# Reading a nanobody's interface with ribosomal RNA large subunit methyltransferase H

The surface this nanobody covers on ribosomal RNA large subunit methyltransferase H takes in one face of a helix, the edge of a neighbouring strand and parts of nearby loops and helices. All structures and binding effects here are computed predictions, not laboratory measurements.

Target sequence: MLKINIITVGKVKEQYINDGIKEFSKRLSKYVSLKIVELAEEADNATSVDIESNRILAYLEKTKGYTILLDLKGKELDSVELSNKISKLTINYSEISFLIGGSKGINNMVREKCDYSLCFSKFTFPHQLFRLILLEQIYRSICIINNIKYHK

Starting nanobody: EVQLVESGGGVVQPGGSLRLSCAASGFTLSDYNMYWYRQAAGIERELIASISKRGGTLYVDSVKGRFTISRDNSENTMYLQMNSLRAEDTGLYYCTAYKLDDDSQRIKGTYYWGQGTLVTVSS

Predicted structure:
């Protein structure tokens, strides 16, 4: 069973977002082993990005497989293209990690550690809502890969 | 008492070499990821090198090929070998250690800082 890690910085405070995350996590659990990780964020200062990035780097040492950074400067893929990428990755990887950096961003050491940078949209979203959007798109990809009626 | 103590700083000519040490006391480095930061006058402190507990290393572009981070768990010490030193490498060098907590929902971990050692590259 494919293992998917969602690595994030900061807490989801809005109940409706948490409810949406629970729903898509439930749907995904039929097809993948899903783990959502919330790393602590720091108060805004000169070293906050590096401290948060060091937490990310330390967590990535516990993971295996392929790591996709979600980044506005990343490569844009549509839903079919993303599903094809995930399908191809499962040939050589049993574990895929998706990384959402903190609101202050990430440093270049984290970028260097990631295998791919993905942009969902050039629109700016709240980081909490973006977490829900990511889960929906992963579920959509799984449905496309497995010929489950969801994507139209 | 938990401490990280840097040593090995000093004055060196451009093109020269220095080796910094970061000795840990009160805890065992083998469970920790280790990092070097530097702070030049008038510039914010920056992370320049990292070494994971499993030995994987990462560097910023400005030090790649010139600096080498290493660790010796039997001596409870991390090192930074600095070669081909330049004037812009002048600054206060800090070591840090970080250990991830258990698989809690909100992971903060344990972070320790040293006091720093001064490196001056001058002609």
């Amino acid at each position: 069973m494919l293992k998917i890690n969602i690595i994030t910085v900061g807490k989801v405070k809005e109940q409706y977002i948490n409810d949406g995350i629970k729903e898509f996590s439930k749907r995904l659990s039929k097809y993948v082993s899903l783990k959502i990780v919330e790393l602590a964020e720091e108060a805004d200062n000169a070293t906050s990005v590096d401290i948060e990035s060091n937490r990310i780097l330390a967590y990535l040492e516990k993971t295996k497989g392929y790591t996709i950074l979600l980044d506005l400067k990343g490569k844009e893929l549509d839903s079919v293209e993303l599903s094809n990428k995930i399908s191809k990755l499962t040939i050589n990887y049993s574990e895929i990690s998706f990384l959402i950096g903190g609101s202050k961003g990430i440093n270049n050491m984290v970028r260097e550690k990631c295998d791919y940078s993905l942009c969902f949209s050039k629109f700016t979203f709240p980081h909490q809502l973006f977490r829900l959007i990511l889960l929906e798109q992963i579920y959509r990809s799984i449905c496309i890969i497995n010929n489950i009626k969801y994507h139209k | 008492e938990v401490q990280l103590v840097e040593s090995g700083g000093g004055v060196v000519q451009p093109g020269g070499s220095l080796r910094l040490s970061c000795a840990a006391s009160g805890f065992t480095l083998s469970d920790y990821n280790m990092y070097w930061y530097r702070q030049a006058a008038g510039i914010e402190r920056e992370l320049i090198a990292s070494i994971s507990k499993r030995g994987g290393t990462l560097y910023v572009d400005s030090v790649k090929g010139r600096f080498t981070i290493s660790r010796d768990n039997s001596e409870n010490t991390m090192y930074l070998q600095m070669n081909s030193l330049r004037a812009e490498d002048t600054g206060l060098y800090y070591c840090t250690a970080y250990k991830l907590d258990d698989d809690s929902q909100r992971i903060k971990g344990t972070y320790y800082w040293g006091q720093g050692t001064l490196v001056t590259v001058s002609s």

Numbering runs sequentially along each chain and follows no antibody scheme. At the start, the binder's framework and all three CDR loops meet the target helix that carries D50 through K62, while CDR3 also forms backbone hydrogen bonds with target E38 and A40. Every edit is to the binder, and each variant is built from and compared with the best design so far.

## L100->K/R106->N

What follows from lysine at 100 and asparagine at 106? The variant ranks far worse and has no reliable bound arrangement. Binder L100 originally rests against target A58, Y59 and K62, whereas R106 only grazes target E38 and A40. Putting a charge in the leucine's place is the likelier cause, though the edits are not separated.

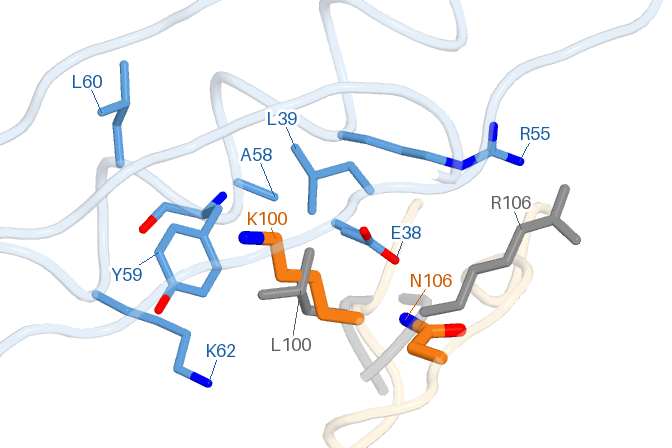
L100->K/R106->N is overlaid on the earlier pose near target E38, A58, Y59 and K62, with old side chains gray, new ones orange and target residues blue. Only one of the repeated predictions is pictured each time, with dashes for its possible hydrogen bonds; the description keeps to bonds found in a majority of the models.

## K108->R/Y111->S

How does arginine at 108 fare alongside serine at 111? The pair brings a predicted loss. Before the edits, binder K108 lies against target A40 and hydrogen-bonds through its backbone to target R55, while binder Y111 covers target I51 and hydrogen-bonds to target N54. The new contacts are uncertain, and either the missing ring or arginine's broader tip could be responsible.

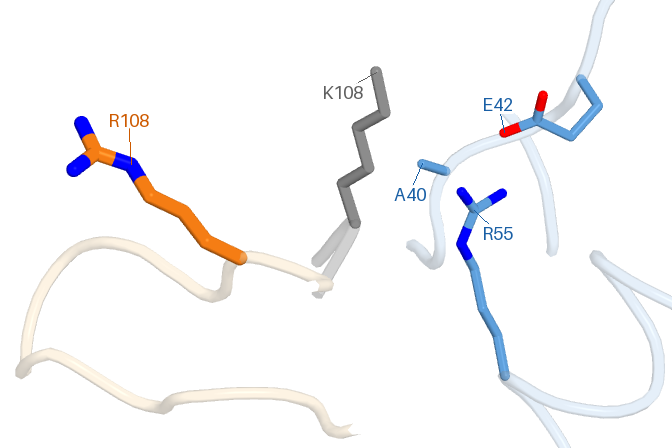
K108->R is overlaid on the earlier pose beside target A40, E42 and R55.

## K108->S

What does serine do at 108 on its own? It ranks worse, and the binder cannot be placed with confidence. Serine has the same backbone groups to offer target R55, so the loss suggests that lysine's long side chain matters, perhaps by covering target A40.

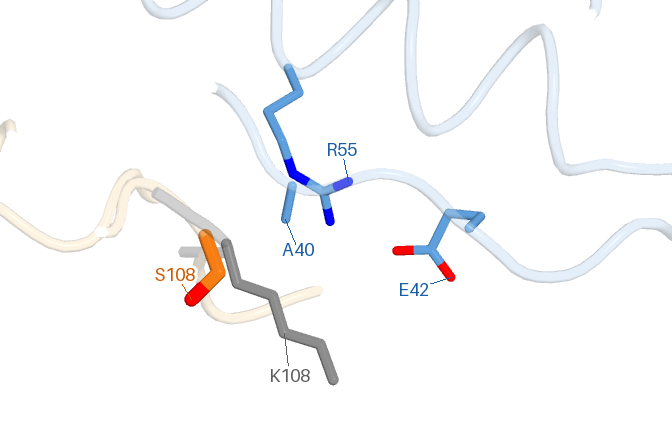
K108->S is shown with target A40, E42 and R55.

## Y35->A/Y111->Q

What happens when two tyrosines become alanine and glutamine? The result is a predicted loss, with no dependable pose. Both tyrosines contact target N54 in the starting design, and binder Y111 also meets target I51. Removing the rings probably uncovers this part of the helix, but their separate shares are unknown.

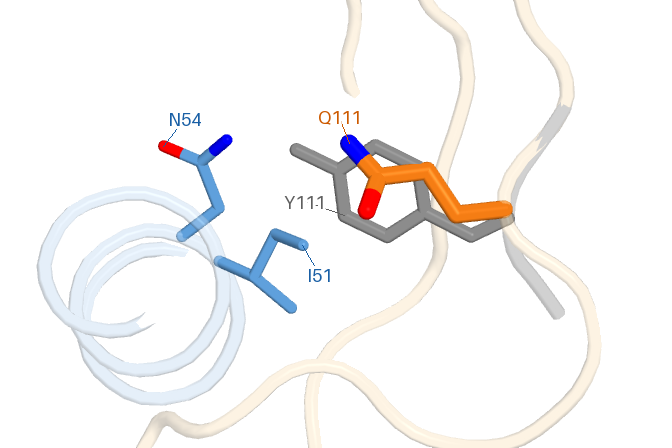
Y111->Q is superimposed on the earlier pose near target I51 and N54.

## L100->F/Q105->Y

How do aromatic rings at 100 and 105 compare? They give a large predicted loss and leave the binder's position unresolved. Binder Q105 scarcely reaches target E38, but L100 fits against target A58, Y59 and K62. Phenylalanine may be too bulky there, although the new tyrosine could also contribute.

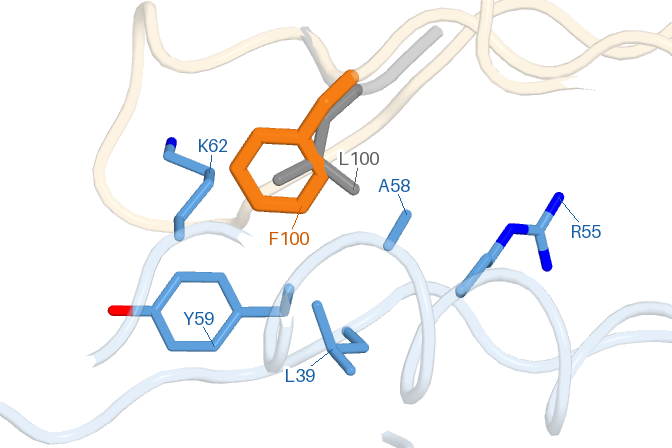
L100->F appears among target L39, R55, A58, Y59 and K62.

## R106->Y

What comes of tyrosine at 106? This variant ranks far better and becomes the best design so far. Where arginine only brushes target E38 and A40, tyrosine settles against both and reaches target K11. Binder Q105 also gains a backbone-to-backbone hydrogen bond with target E38, and binder W113 now meets target I51.

A flat ring can lie on alanine's methyl group and the carbon stems of lysine and glutamate. That fit plausibly steadies CDR3 along the strand edge.

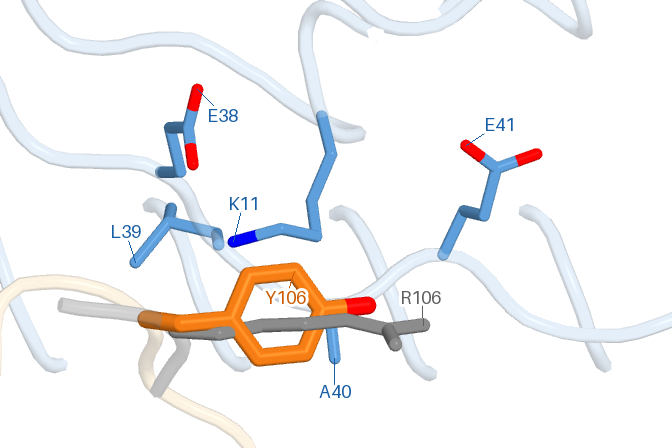
R106->Y is shown beside target K11, E38 and A40.

## L58->M/Y59->D

Where do methionine and aspartate in CDR2 leave the design? They bring a predicted gain, and both are carried forward. Binder M58 contacts target L57 and M109, as leucine does. Binder D59 keeps tyrosine's faint contact with target M109 but not with target E112, and the salt bridge from binder K64 to that glutamate disappears. These contacts do not explain the gain.

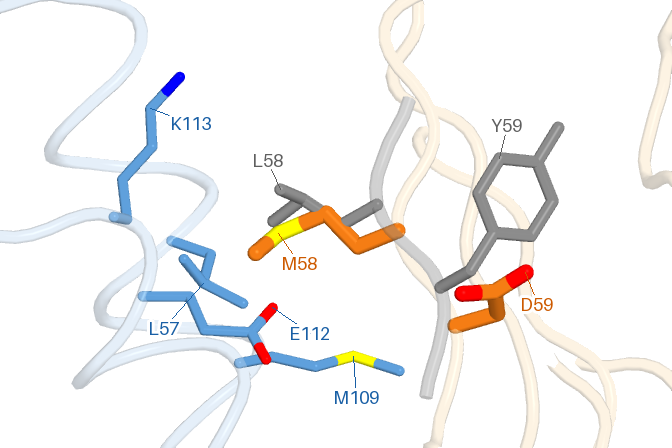
L58->M/Y59->D appears with target L57, M109, E112 and K113.

## Y98->D/Y106->G

What is the effect of aspartate at 98 and glycine at 106? The predicted loss is large. Binder D98 forms a salt bridge with target R55 but gives up tyrosine's contact with target A58. Binder G106 makes a backbone hydrogen bond with target E38 in place of the ring's packing.

The pose shifts, adding some contacts but bringing binder R54 near the like charge of target K62 and breaking framework contacts with target A46, T47 and D50. The new polar bonds apparently cannot make up for what is lost.

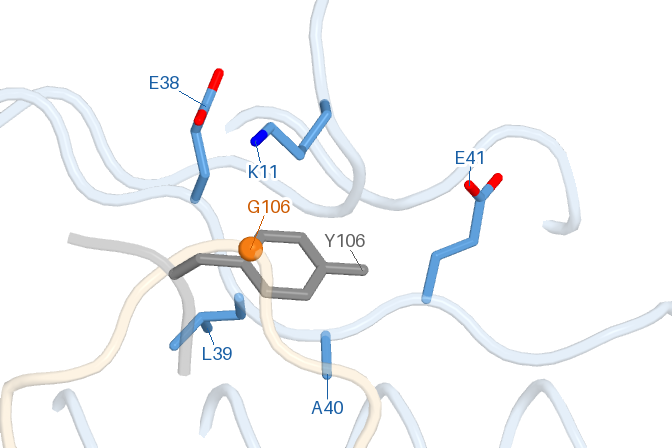
Y106->G is drawn near target K11, E38 and A40.

## D59->Y/Y106->L

How does the design respond to tyrosine back at 59 and leucine at 106? It ranks far worse, without a trustworthy pose. Binder D59 hardly touches target M109, and tyrosine is tolerated there in an earlier design. Suspicion therefore falls on leucine, which lacks the flat face that binder Y106 presents to target K11, E38 and A40.

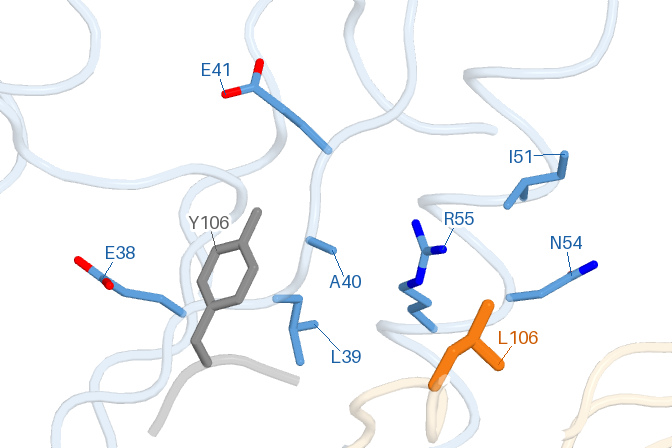
Y106->L is overlaid on the earlier pose near target E38, L39, A40 and E41.

## Y98->F/L100->I

What do phenylalanine at 98 and isoleucine at 100 change? Together they cause a large predicted loss. Binder F98 still lies against target R55 and A58, and binder I100 against target A58, Y59 and K62. Elsewhere, binder L47 loses its backbone hydrogen bond to target D50. So small a change hardly explains the outcome, though the missing hydroxyl or altered branching may matter.

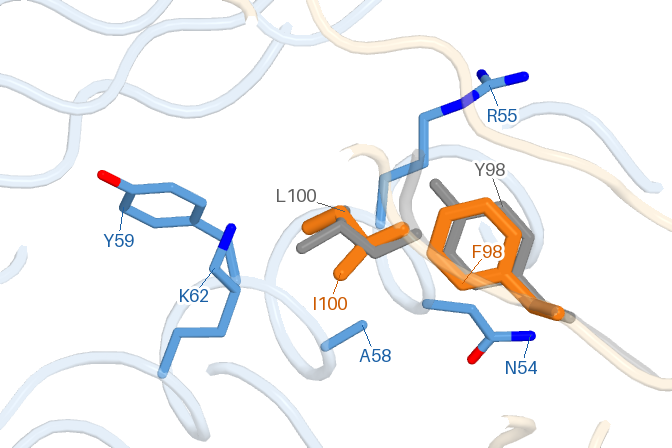
Y98->F/L100->I is shown with target R55, A58, Y59 and K62.

## Y35->F/Y106->K

How does phenylalanine at 35 fare with lysine at 106? The variant ranks far worse, and its contacts cannot be read reliably. Lysine removes the ring and could put a positive charge near target K11. Binder Y35, which rests on target N54, loses only its hydroxyl, but that may also count.

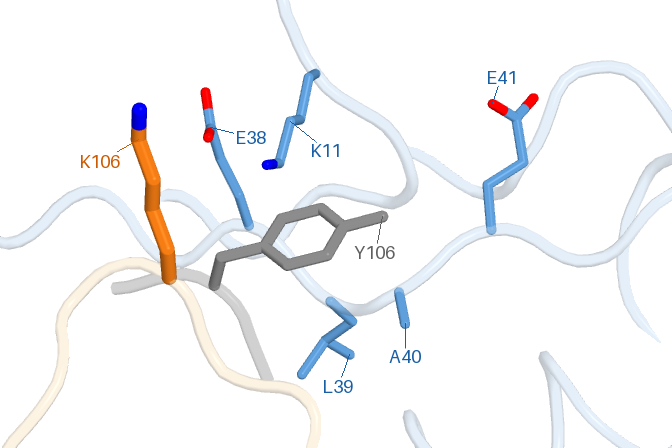
Y106->K appears beside target K11, E38 and A40.

## Y98->L/Y106->L

What if both 98 and 106 become leucine? A large predicted loss follows, with no settled placement. The original rings cover target R55 and A58 on the helix and target K11, E38 and A40 around the strand. Hydrophobic character alone seems insufficient at one or both sites.

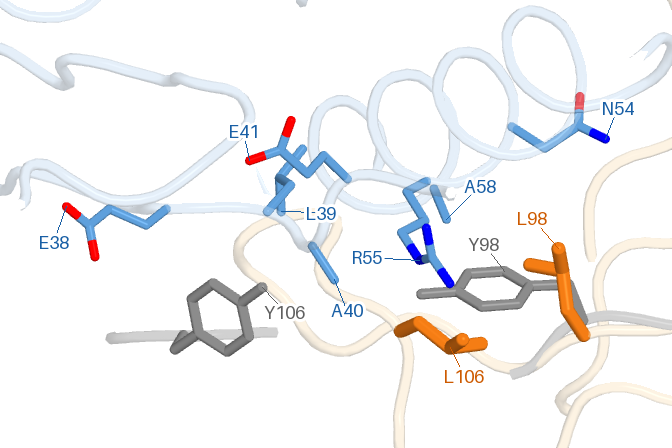
Y98->L/Y106->L is superimposed on the earlier pose near target E38, A40, R55 and A58.

## Y35->L/K108->Q

Where does leucine at 35 rank when paired with glutamine at 108? It ranks far worse, and the bound arrangement is unclear. The edits replace the ring against target N54 and the lysine against target A40. As with serine, a shorter, neutral residue at 108 may be part of the cost.

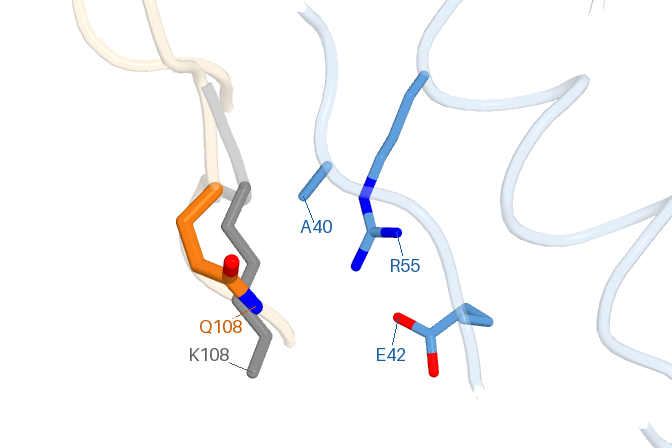
K108->Q is drawn with target A40, E42 and R55.

## L29->I/Q105->P

What results from isoleucine at 29 and proline at 105? There is a predicted gain, so both join the best design so far. Binder position 29 has no steady target contact before or after, and binder P105 keeps the backbone hydrogen bond with target E38. Proline may stiffen CDR3 in a suitable shape, but the contacts show no cause and neither edit is tested alone.

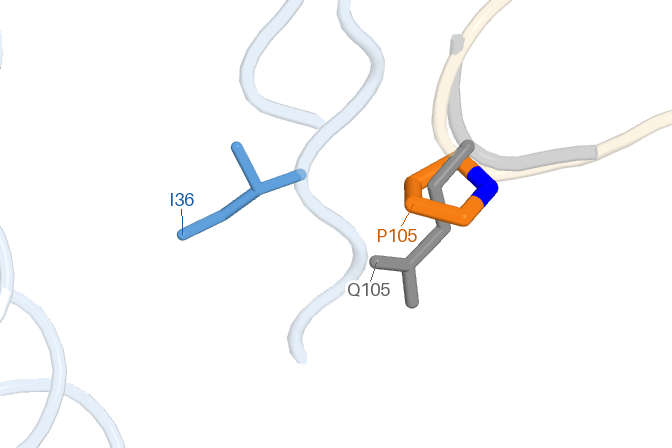
Q105->P is shown near target I36.

## S52->Y/P105->E

How do tyrosine at 52 and glutamate at 105 compare? The ranking is essentially unchanged, and neither edit is kept. Serine only skims target E61, whereas binder Y52 rests on target L57 and E61, and binder R54 adds contact with that glutamate. Binder E105 retains the backbone bond to target E38. The extra packing may be worth little, or losing proline may offset it.

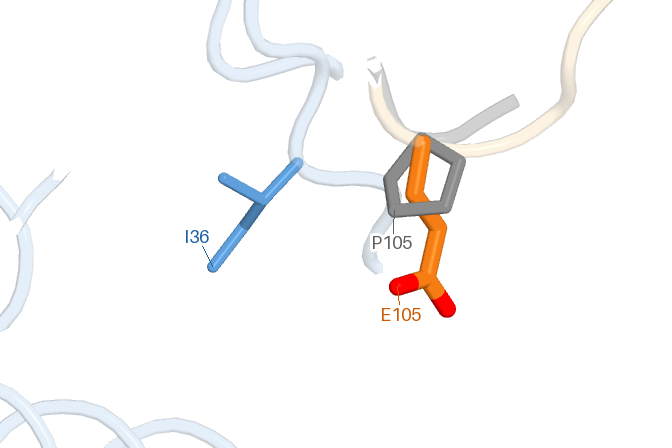
P105->E is shown near target I36.

## Y106->R/K108->R

What happens with arginine at both 106 and 108? The variant shows a large predicted loss and no convincing pose. Undoing the favorable tyrosine edit beside target K11, E38 and A40 probably explains much of it, so arginine's own effect next to target A40 remains unknown.

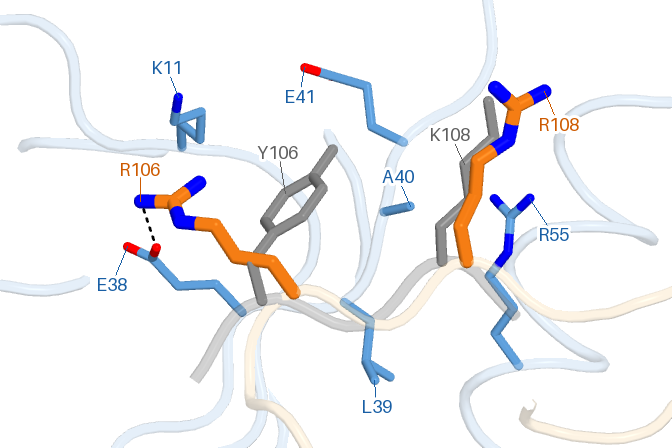
Y106->R/K108->R appears with target K11, E38, A40 and R55.

## R54->E/K108->S

What follows when two positive residues become glutamate and serine? The design ranks far worse and cannot be positioned reliably. Serine at 108 is already unfavorable alone. Binder R54 originally hydrogen-bonds to the backbone of target E61, and glutamate, which cannot donate such a bond and may be repelled by that acidic residue, could add to the loss.

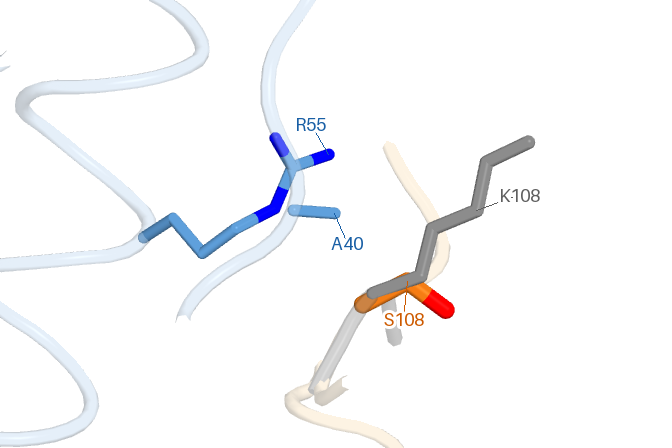
K108->S is drawn beside target A40 and R55.

## S52->K/Y111->F

How does lysine at 52 fare with phenylalanine at 111? The outcome is a large predicted loss, with the new contacts uncertain. Binder S52 only just reaches target E61, and binder Y111 lies on target I51. Lysine might crowd the helix despite its complementary charge, or the tyrosine hydroxyl might matter; this pair cannot distinguish the two.

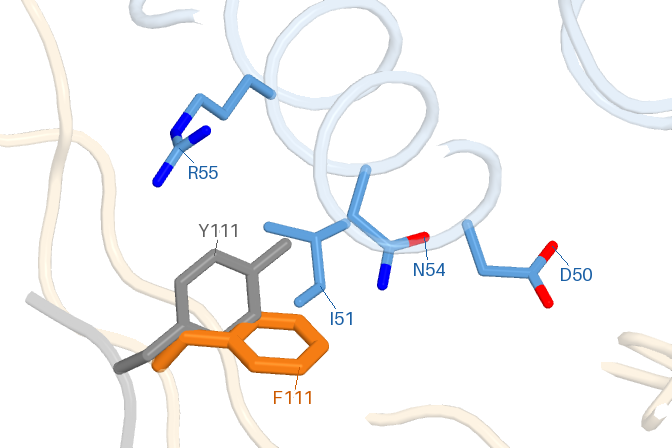
Y111->F appears among target D50, I51, N54 and R55.

## The overall best design and what the target favors

The overall best design carries L29->I/L58->M/Y59->D/Q105->P/R106->Y. It ranks far better than the start, and its interface is predicted with confidence.

Final sequence: EVQLVESGGGVVQPGGSLRLSCAASGFTISDYNMYWYRQAAGIERELIASISKRGGTMDVDSVKGRFTISRDNSENTMYLQMNSLRAEDTGLYYCTAYKLDDDSPYIKGTYYWGQGTLVTVSS

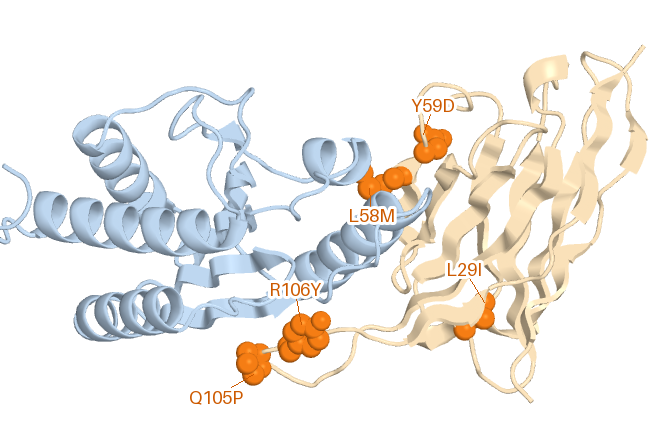
The whole final complex shows the target in pale blue and the binder in pale orange, with side chains that differ from the start as orange spheres.

Along the strand edge, the predictions favor a CDR3 that pairs its backbone with target E38 and A40, here through binder P105 and I107. Tyrosine at binder 106, covering target K11, E38 and A40, has the clearest support, and lysine at 108 is preferred to serine. Only these preferences rest on single edits.

Along the helix, the favored designs keep binder Y98 against target R55 and A58, a leucine at 100 against target A58, Y59 and K62, and tyrosines at 35 and 111 against target N54 and I51, respectively. Every variant that replaces one of them ranks worse, though always with a second edit present. Binder Y37 and L47 add framework contacts around target D50 but are untested. Binder M58 with D59, and I29 with P105, are supported only as pairs.

The predictions argue against removing the interface rings, shortening binder K108 or assuming that a similar side chain will substitute safely. They favor preserving close packing and backbone pairing over giving up a packed ring for a new salt bridge.